A RidA family protein and a two-helix minibinder, one mutant at a time

The target is a RidA family protein from Actinomycetes.

Target sequence: MSARAATPVNVGAVRMPAPLTHAFVVPPGSRLVFVSGLTARDGEGRTVAPGDPGGQADHILGAIDEILRASGGSIADTIKLTVYLADRSSAPAVGKARARWFTTAPLPASTMVQAALMSDDQLVEIEAVAALPAD

Starting binder sequence: SDEAEPYAEEQAELLRNLIKKFRKEGATEESLAKDKELLEELEDAIPPDNEEGQRLLRAAKRAYRRAKAQ

In silico complex, binder last:
């Protein structure tokens, strides 16, 4: 059993509707990575997967994985996701995309909410926090 | 309650993935234990009135029992 950089906490009396961990406790010495909120844009700033919130989420999660790998981890080290949806009706498609990236417990702690995003063609924005073991 | 409805497709996808994992040959004790942990979390989260989710939970439990017996 490998050491974890963060310990999941679930409380049976707290009812949550979904595939998330209630909290993570991060021990001293773990390195935290705060990933900026990303939208689905290619290297020239153009929208990826226009009109397709699941495709946008998939692109964003791939970018988060790339950033975390540059930091010495991977998307598997994610402990918190915050998902902003331009329209809450996109939640099923975005959740399905997320389930393809997070397949093993513990799943990240999660917030998913509807909010006005900064551009009309960006349907999803995701920010992440990851915990990596001490050096 | 309707608060779970936005998550129903995600829950279903996770269960479909678990069923595939449990049906694969060569699962280790460690991978099986982690996948069982996820199954238990999903059972706790999926409301009784989510018919598809409950169907997938039953299928995943059957697949787990068969994998464990191997």
């Amino acid at each position: 059993m490998s050491a974890r950089a963060a310990t999941p906490v679930n409380v049976g009396a707290v009812r949550m509707p979904a595939p998330l961990t209630h909290a993570f406790v991060v021990p001293p010495g773990s390195r935290l990575v705060f990933v900026s909120g990303l939208t689905a844009r290619d290297g020239e700033g153009r929208t990826v997967a226009p009109g397709d919130p699941g495709g946008q989420a998939d692109h964003i999660l791939g970018a988060i994985d790339e950033i975390l790998r540059a930091s010495g981890g991977s998307i598997a080290d994610t402990i918190k996701l915050t998902v902003y949806l331009a329209d809450r009706s996109s939640a099923p498609a975005v959740g399905k995309a997320r389930a393809r990236w997070f397949t093993t417990a513990p799943l990240p702690a999660s917030t998913m909410v509807q909010a006005a995003l900064m551009s009309d063609d960006q349907l999803v924005e995701i920010e992440a926090v990851a915990a990596l073991p001490a050096d | 309650s309707d608060e779970a409805e936005p998550y129903a497709e995600e829950q279903a996808e996770l269960l479909r993935n678990l069923i595939k994992k449990f049906r694969k040959e060569g699962a280790t004790e460690e991978s099986l234990a982690k996948d069982k942990e996820l199954l238990e979390e999903l059972e706790d989260a999926i409301p009784p009135d989510n018919e598809e989710g409950q169907r997938l939970l039953r299928a995943a439990k059957r697949a787990y029992r068969r994998a464990k017996a191997q």

Every structure and every effect described here is computed by a prediction model, and no experiment has confirmed any of them.

Suppose Glu9Trp were introduced into the binder, taking the starting design as the first baseline. What would happen to its binding? It would probably weaken, and by a large margin. In the baseline, Glu9 on the binder's first helix lies against the target's Pro92 and Lys96 and forms a salt bridge with Lys96. The mutant's complex is not predicted with confidence, so no contacts can be read for Trp9. Trp carries no charge and cannot keep that salt bridge, which may be part of the loss. The baseline stands.

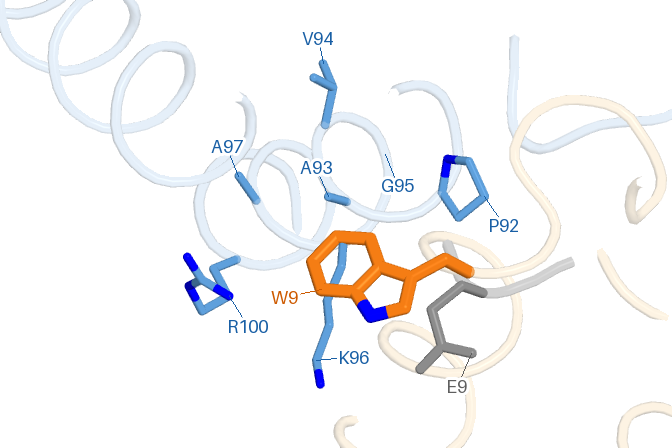
Close-up of Glu9Trp laid onto the baseline's pose, with the old side chain gray, the new one orange and target residues including Pro92, Gly95 and Lys96 blue. Dashes in these pictures mark polar contacts in a single prediction; the text follows the consensus of the predictions, so the two can differ.

Does Ala4Tyr + Glu9Phe impair binding of this binder to the target? Yes, binding is predicted to be badly impaired. Ala4, near the start of the first helix, only brushes the target's Pro17, while Glu9 holds its salt bridge with Lys96. Again the model gives no reliable placement for the new side chains. Phe9, like Trp9, lacks the charge to pair with Lys96, a plausible contributor, though the pair of mutations does not show how much Tyr4 matters. The baseline is kept.

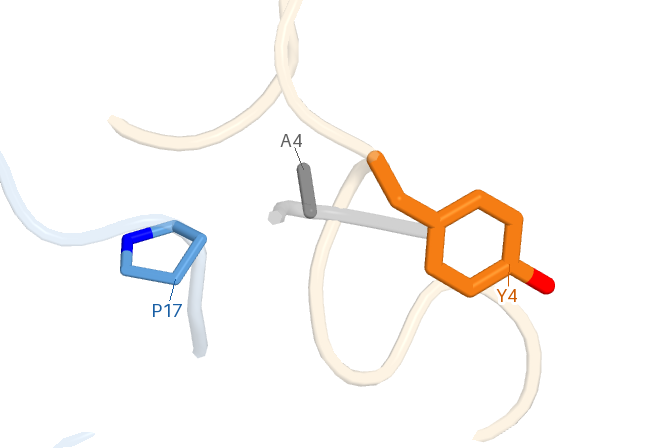
Close-up of Ala4Tyr laid onto the baseline's pose, with the target's Pro17.

Is binding to the target preserved, improved, or reduced following Glu37Tyr? Preserved, according to the prediction. Glu37 sits on the binder's second helix, against the target's Ala105. Tyr37 keeps that contact and adds a hydrogen bond to the target's Asn10, and elsewhere the binder's Glu13 now touches Arg100. The contacts alone would suggest a gain, and they do not explain why none is predicted. The baseline does not change.

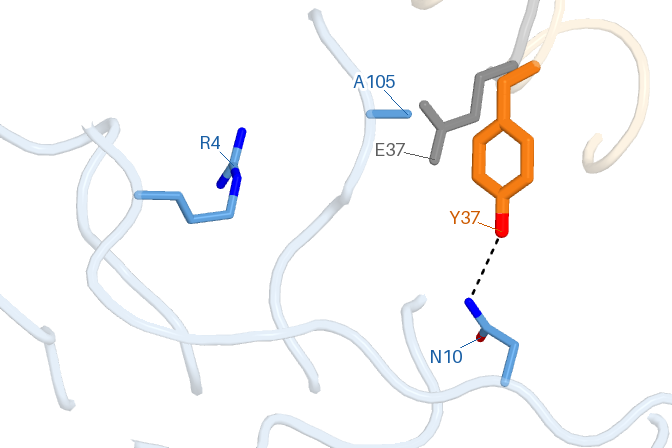
Close-up of Glu37Tyr, with the target's Arg4, Asn10 and Ala105.

What verdict would you give Ser1Asp + Asn17Glu + Leu38Met for binding the target? Unfavourable; predicted binding goes down sharply. Ser1, in the loop at the binder's start, has no lasting contact with the target. Asn17, on the first helix, grazes Ala99 and Thr103, and Leu38, on the second, rests on Leu107. The mutant's pose is too uncertain to read. With three mutations at once and no usable contacts, the loss cannot be assigned to any one of them. The baseline remains.

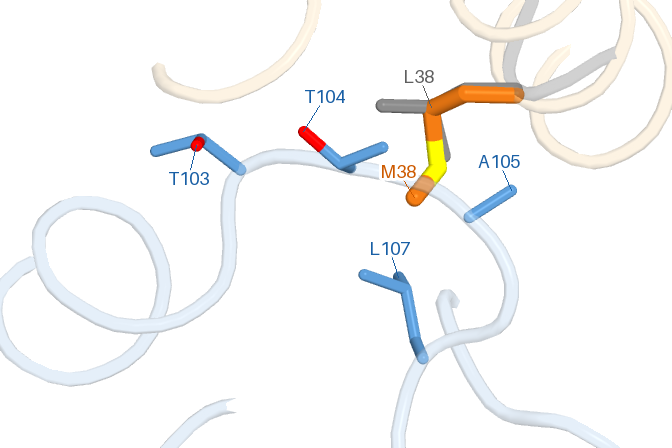
Close-up of Leu38Met laid onto the baseline's pose, with the target's Thr103, Thr104, Ala105 and Leu107.

Suppose Lys34Glu were introduced into the binder. What would happen to its binding? Probably little change at all. Lys34, on the second helix, lies against the target's Thr104. Glu34 reverses the charge and merely skims Thr104 and Ala105. Neither of those target residues is charged, so the sign of the charge may matter little here. The baseline is still the starting design.

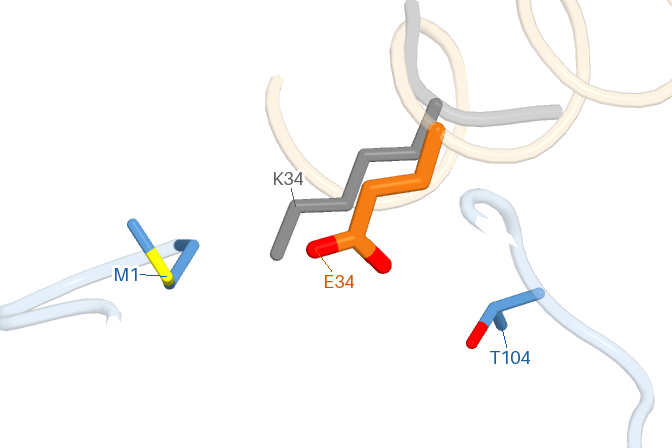
Close-up of Lys34Glu, with the target's Met1 and Thr104.

Does Asn17Val + Lys21Asn impair binding of this binder to the target? No; binding is predicted to be left intact. The side chain of Lys21, on the first helix, hydrogen-bonds to the backbone of the target's Thr103 and also bonds to Thr104. Asn21 makes no lasting contact, perhaps because it is shorter. Val17, meanwhile, settles on Thr103, where Asn17 had only grazed it, and the binder's Tyr7 loses Pro17. Whether one mutation offsets the other cannot be told from the pair. The baseline is unchanged.

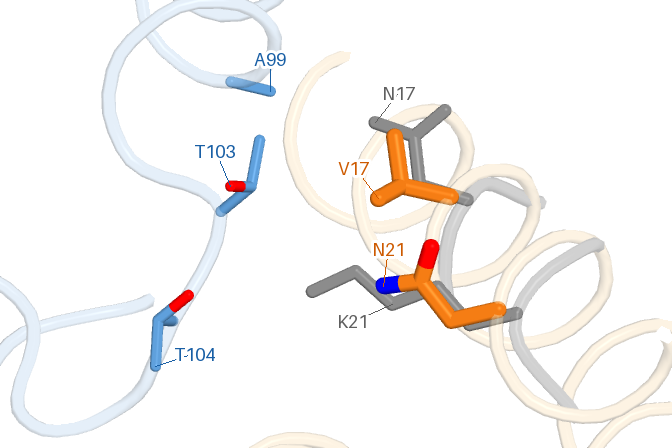
Close-up of Lys21Asn and Asn17Val, with the target's Ala99, Thr103 and Thr104.

Is binding to the target preserved, improved, or reduced following Glu41Gln? Improved, the model predicts. Residue 41 is on the second helix, at the edge of the interface. Glu41 lightly touches the target's Asn10 and Ala105; Gln41 touches Asn10 and Leu20 just as lightly. Such faint contacts do not account for the gain, although removing a negative charge beside uncharged residues may help. This mutant becomes the baseline.

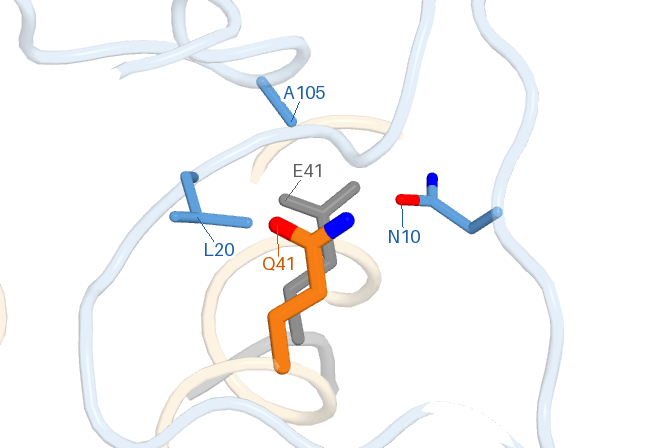
Close-up of Glu41Gln, with the target's Asn10, Leu20 and Ala105.

What verdict would you give Asp2Glu + Pro6Ile for binding the target? Neutral; predicted binding is flat. Residue 2, at the start of the first helix, has no lasting contact before or after, and its charge is the same. Pro6 grazes the target's Ala91 and Pro92; Ile6 grazes both and Met112 as well. With so little altered at the interface, a flat result is unsurprising. The baseline keeps Gln41 and takes on neither mutation.

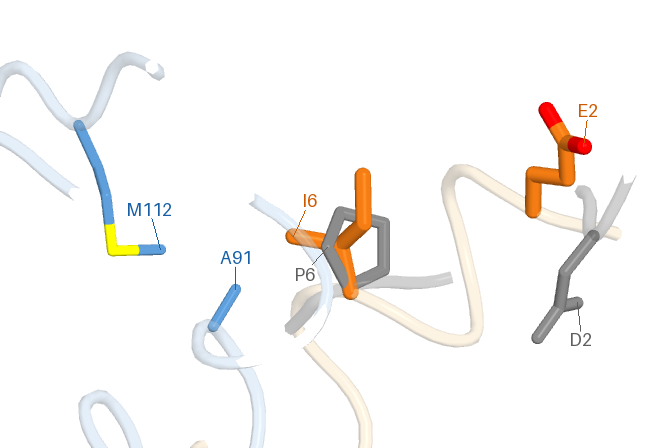
Close-up of Pro6Ile and Asp2Glu, with the target's Ala91 and Met112.

Suppose Pro6Ile + Glu10Phe were introduced into the binder. What would happen to its binding? It would likely improve. Glu10, on the first helix, touches the target's Pro19 and Gly95 and forms a salt bridge with Arg98. Phe10 gives up that bridge but spreads over Ala18, Leu20, Gly95, Arg98 and Ala99, while Ile6 now rests on Ala91. Around them, the binder's Leu14 gains Leu107, and Leu38 and Gln41 gain Pro19, which Tyr7 and Gln11 lose. The large nonpolar ring probably suits this mostly nonpolar patch, though the two mutations arrive together. Both enter the baseline.

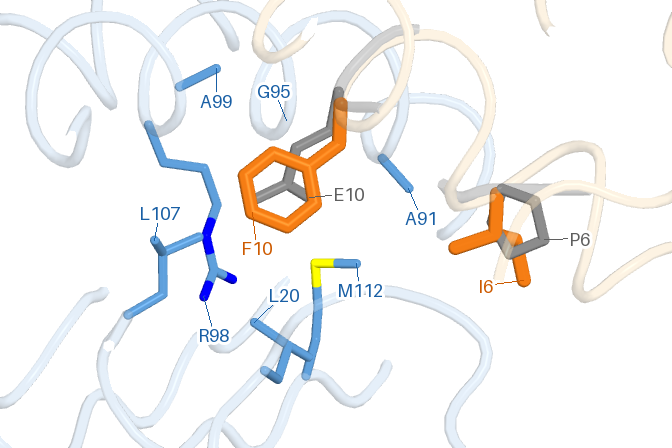
Close-up of Glu10Phe and Pro6Ile, with target residues including Leu20, Ala91, Gly95, Arg98 and Ala99.

Does Glu3Asp + Phe10Tyr + Leu14Lys impair binding of this binder to the target? Yes, predicted binding is severely impaired. All three residues are on the first helix. Glu3 forms a salt bridge with the target's Arg15, Phe10 covers the patch around Gly95 and Arg98, and Leu14 sits against Pro19, Ala99 and Leu107. The mutant has no trustworthy pose. Lys14 would bring a charge to a nonpolar spot, a likely cost, but the three mutations cannot be separated. The baseline holds.

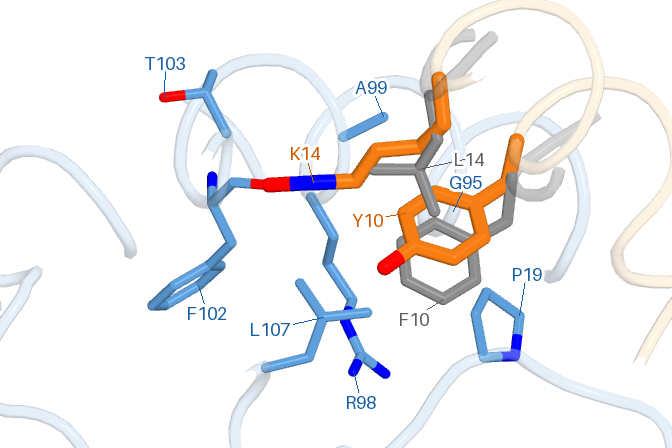
Close-up of Phe10Tyr and Leu14Lys laid onto the baseline's pose, with target residues including Pro19, Arg98, Ala99 and Leu107.

Is binding to the target preserved, improved, or reduced following Thr28Ser + Ala45Val + Ile46Val? Improved, by prediction. Residues 28 and 46 lie in loops and have no lasting contact with the target before or after. Ala45, near the end of the second helix, touches Ala18; Val45 reaches both Pro17 and Ala18. The slightly larger nonpolar side chain may account for the gain, but the mutations are not tested apart. All three join the baseline.

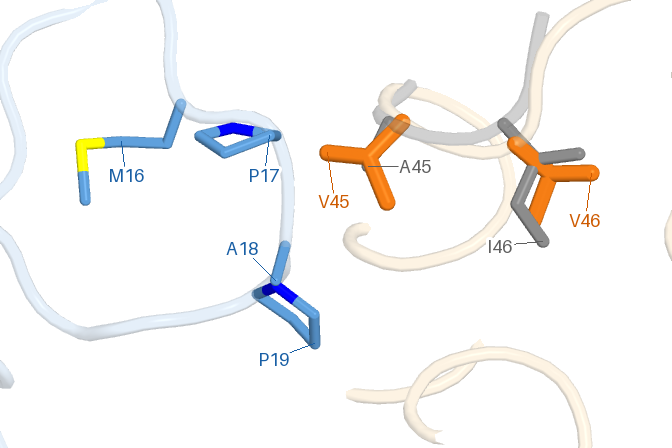
Close-up of Ala45Val and Ile46Val, with the target's Met16, Pro17, Ala18 and Pro19.

What verdict would you give Phe10His for binding the target? Unfavourable; predicted binding goes down, clearly though not drastically. His10 still touches Gly95, Arg98 and Ala99 and gains Pro19, but loses Ala18, Leu20 and Leu107. Elsewhere the binder's Glu3 loses its salt bridge with Arg15, Leu14 loses Leu107 and Lys21 loses its bond to Thr104, while Leu38 gains Thr104. His is smaller and more polar than Phe, so it probably covers the nonpolar residues less well. Phe10 stays in the baseline.

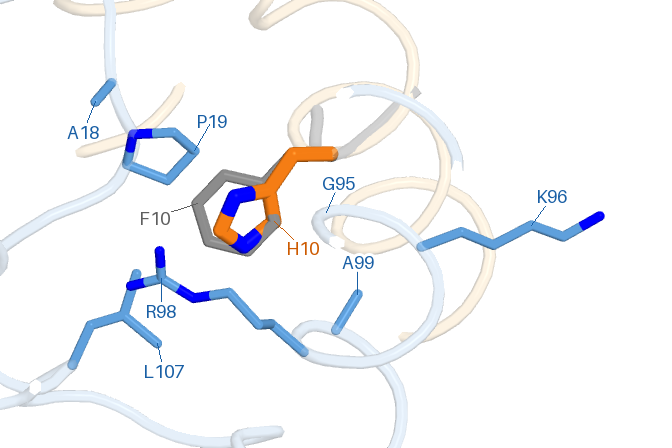
Close-up of Phe10His, with target residues including Ala18, Gly95, Arg98, Ala99 and Leu107.

Suppose Tyr7Leu + Glu9Leu + Leu38Arg were introduced into the binder. What would happen to its binding? It would probably weaken greatly. In the baseline, Tyr7 lies against the target's Pro17, Ala18 and Met112, Glu9 against Pro92, and Leu38 against Pro19 and Leu107. The mutant's complex is not confidently modelled, so its contacts are unknown. Arg38 would put a charge beside nonpolar Pro19 and Leu107, a plausible part of the trouble, but no single mutation can be blamed. The baseline is retained.

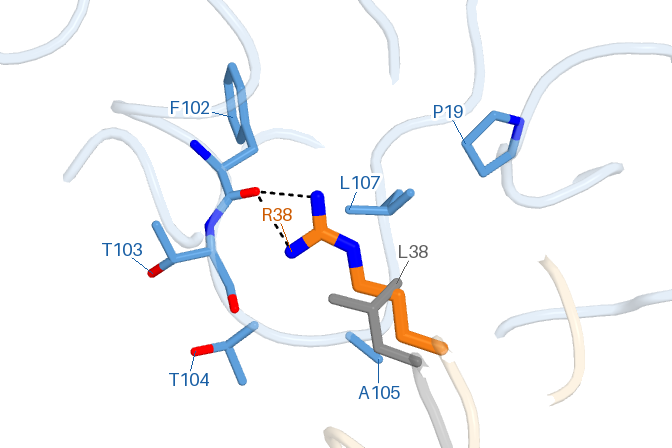
Close-up of Leu38Arg laid onto the baseline's pose, with target residues including Pro19, Thr104, Ala105 and Leu107.

Does Leu38Tyr + Gln41Ala impair binding of this binder to the target? Yes, a large loss is predicted. Tyr38 keeps the target's Pro19 and Leu107 and even adds Ala105. Ala41, however, hardly reaches Pro19, which Gln41 had covered, probably because it is so small. The binder's Tyr7, Lys34 and Glu37 also lose their contacts with Ala18, Thr104 and Ala105 respectively. Which mutation does more harm is not shown. The baseline is unaltered.

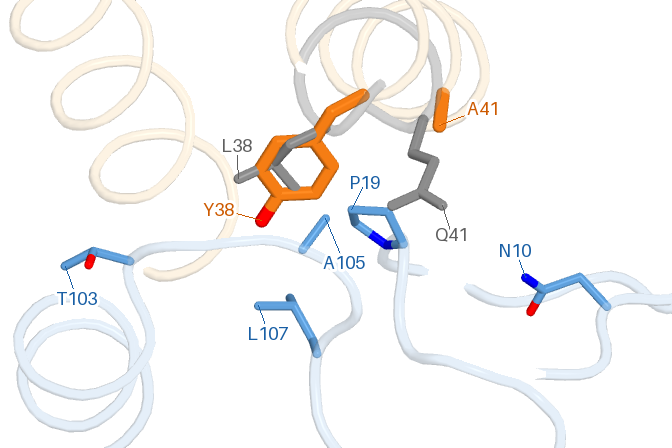
Close-up of Leu38Tyr and Gln41Ala, with the target's Asn10, Pro19, Thr103, Ala105 and Leu107.

Is binding to the target preserved, improved, or reduced following Glu9Gln + Phe10Tyr + Leu14Phe? Reduced, and by a large predicted margin. Gln9 keeps Pro92. Tyr10 gains a hydrogen bond to Arg98 and contacts with Pro19, Ala91 and Met112, but loses Leu20, Ala99 and Leu107. Phe14 keeps all its former contacts and adds Gly95 and Arg98. Ile6 trades Ala91 for Arg88, Ser89 and Pro92, and Glu3 loses both Pro17 and its salt bridge with Arg15. That lost charge pairing may contribute, but the many new contacts leave the size of the drop largely unexplained. The baseline stays put.

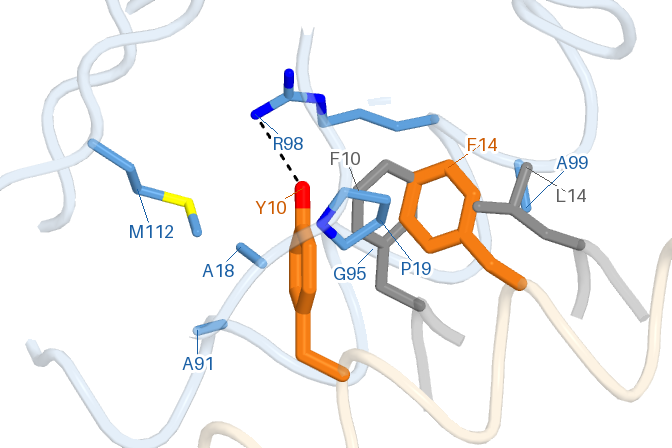
Close-up of Phe10Tyr and Leu14Phe, with target residues including Ala18, Pro19, Gly95, Arg98 and Met112.

What verdict would you give Asn17His + Gln41Lys + Val45Leu for binding the target? Unfavourable; predicted binding falls steeply. The side chain of Asn17 hydrogen-bonds to the backbone of the target's Ala99 in the baseline; His17 touches Thr103 instead. Lys41 keeps Pro19, and Leu45 keeps Pro17 and Ala18 while adding Pro19. Elsewhere Glu3 loses its salt bridge with Arg15, Glu37 loses Ala105 and Leu38 loses Leu107. Losing these polar and charged pairings may outweigh the added nonpolar contact, though the three mutations are not separated. The baseline is not replaced.

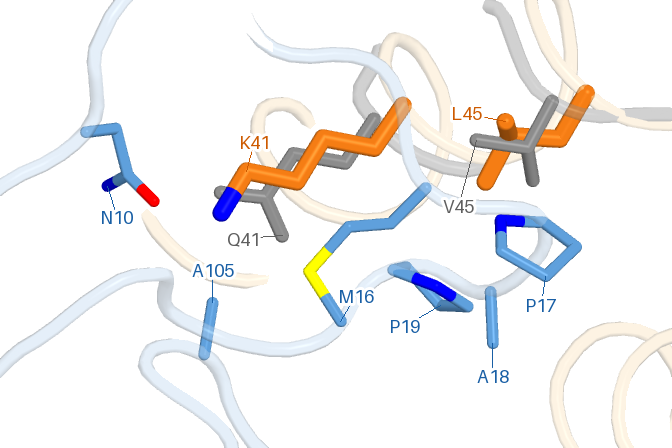
Close-up of Val45Leu and Gln41Lys, with target residues including Asn10, Pro17, Ala18 and Pro19.

The best design overall is therefore the baseline carrying Pro6Ile, Glu10Phe, Thr28Ser, Glu41Gln, Ala45Val and Ile46Val, and its predicted binding is far better than that of the starting design.

Final binder sequence: SDEAEIYAEFQAELLRNLIKKFRKEGASEESLAKDKELLEQLEDVVPPDNEEGQRLLRAAKRAYRRAKAQ

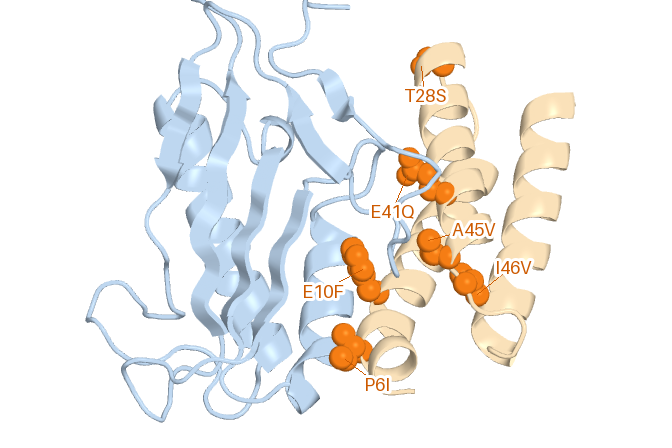
The whole final complex, target pale blue and binder pale orange, with the side chains that differ from the start shown as orange spheres.

What, then, does this target want from a binder? The predictions favor a nonpolar core flanked by a few polar and charged contacts. Position 10 carries much of it: Phe covers Ala18, Leu20, Gly95, Arg98, Ala99 and Leu107, and His alone in its place is predicted to be worse. Leu at 14 and 38 serves Pro19 and Leu107, and Val at 45 serves Pro17 and Ala18; every replacement tried for these three sits in a losing mutant, but always alongside other mutations. Tyr7, against Pro17, Ala18 and Met112, is best kept on the same cautious grounds.

At position 9, keep Glu. Trp alone is predicted to cost a great deal, and Phe, Leu and Gln appear only in losing combinations. Glu3 is worth keeping for its salt bridge with Arg15, and Gln suits position 41 better than Glu. Positions 34 and 37 look tolerant, since a single mutation at each changes little, and Lys21 can be lost when Val17 comes with it. What to avoid, on these predictions, is a bulky nonpolar side chain at 9, a more polar ring at 10 and, more tentatively, a charge at 14 or 38.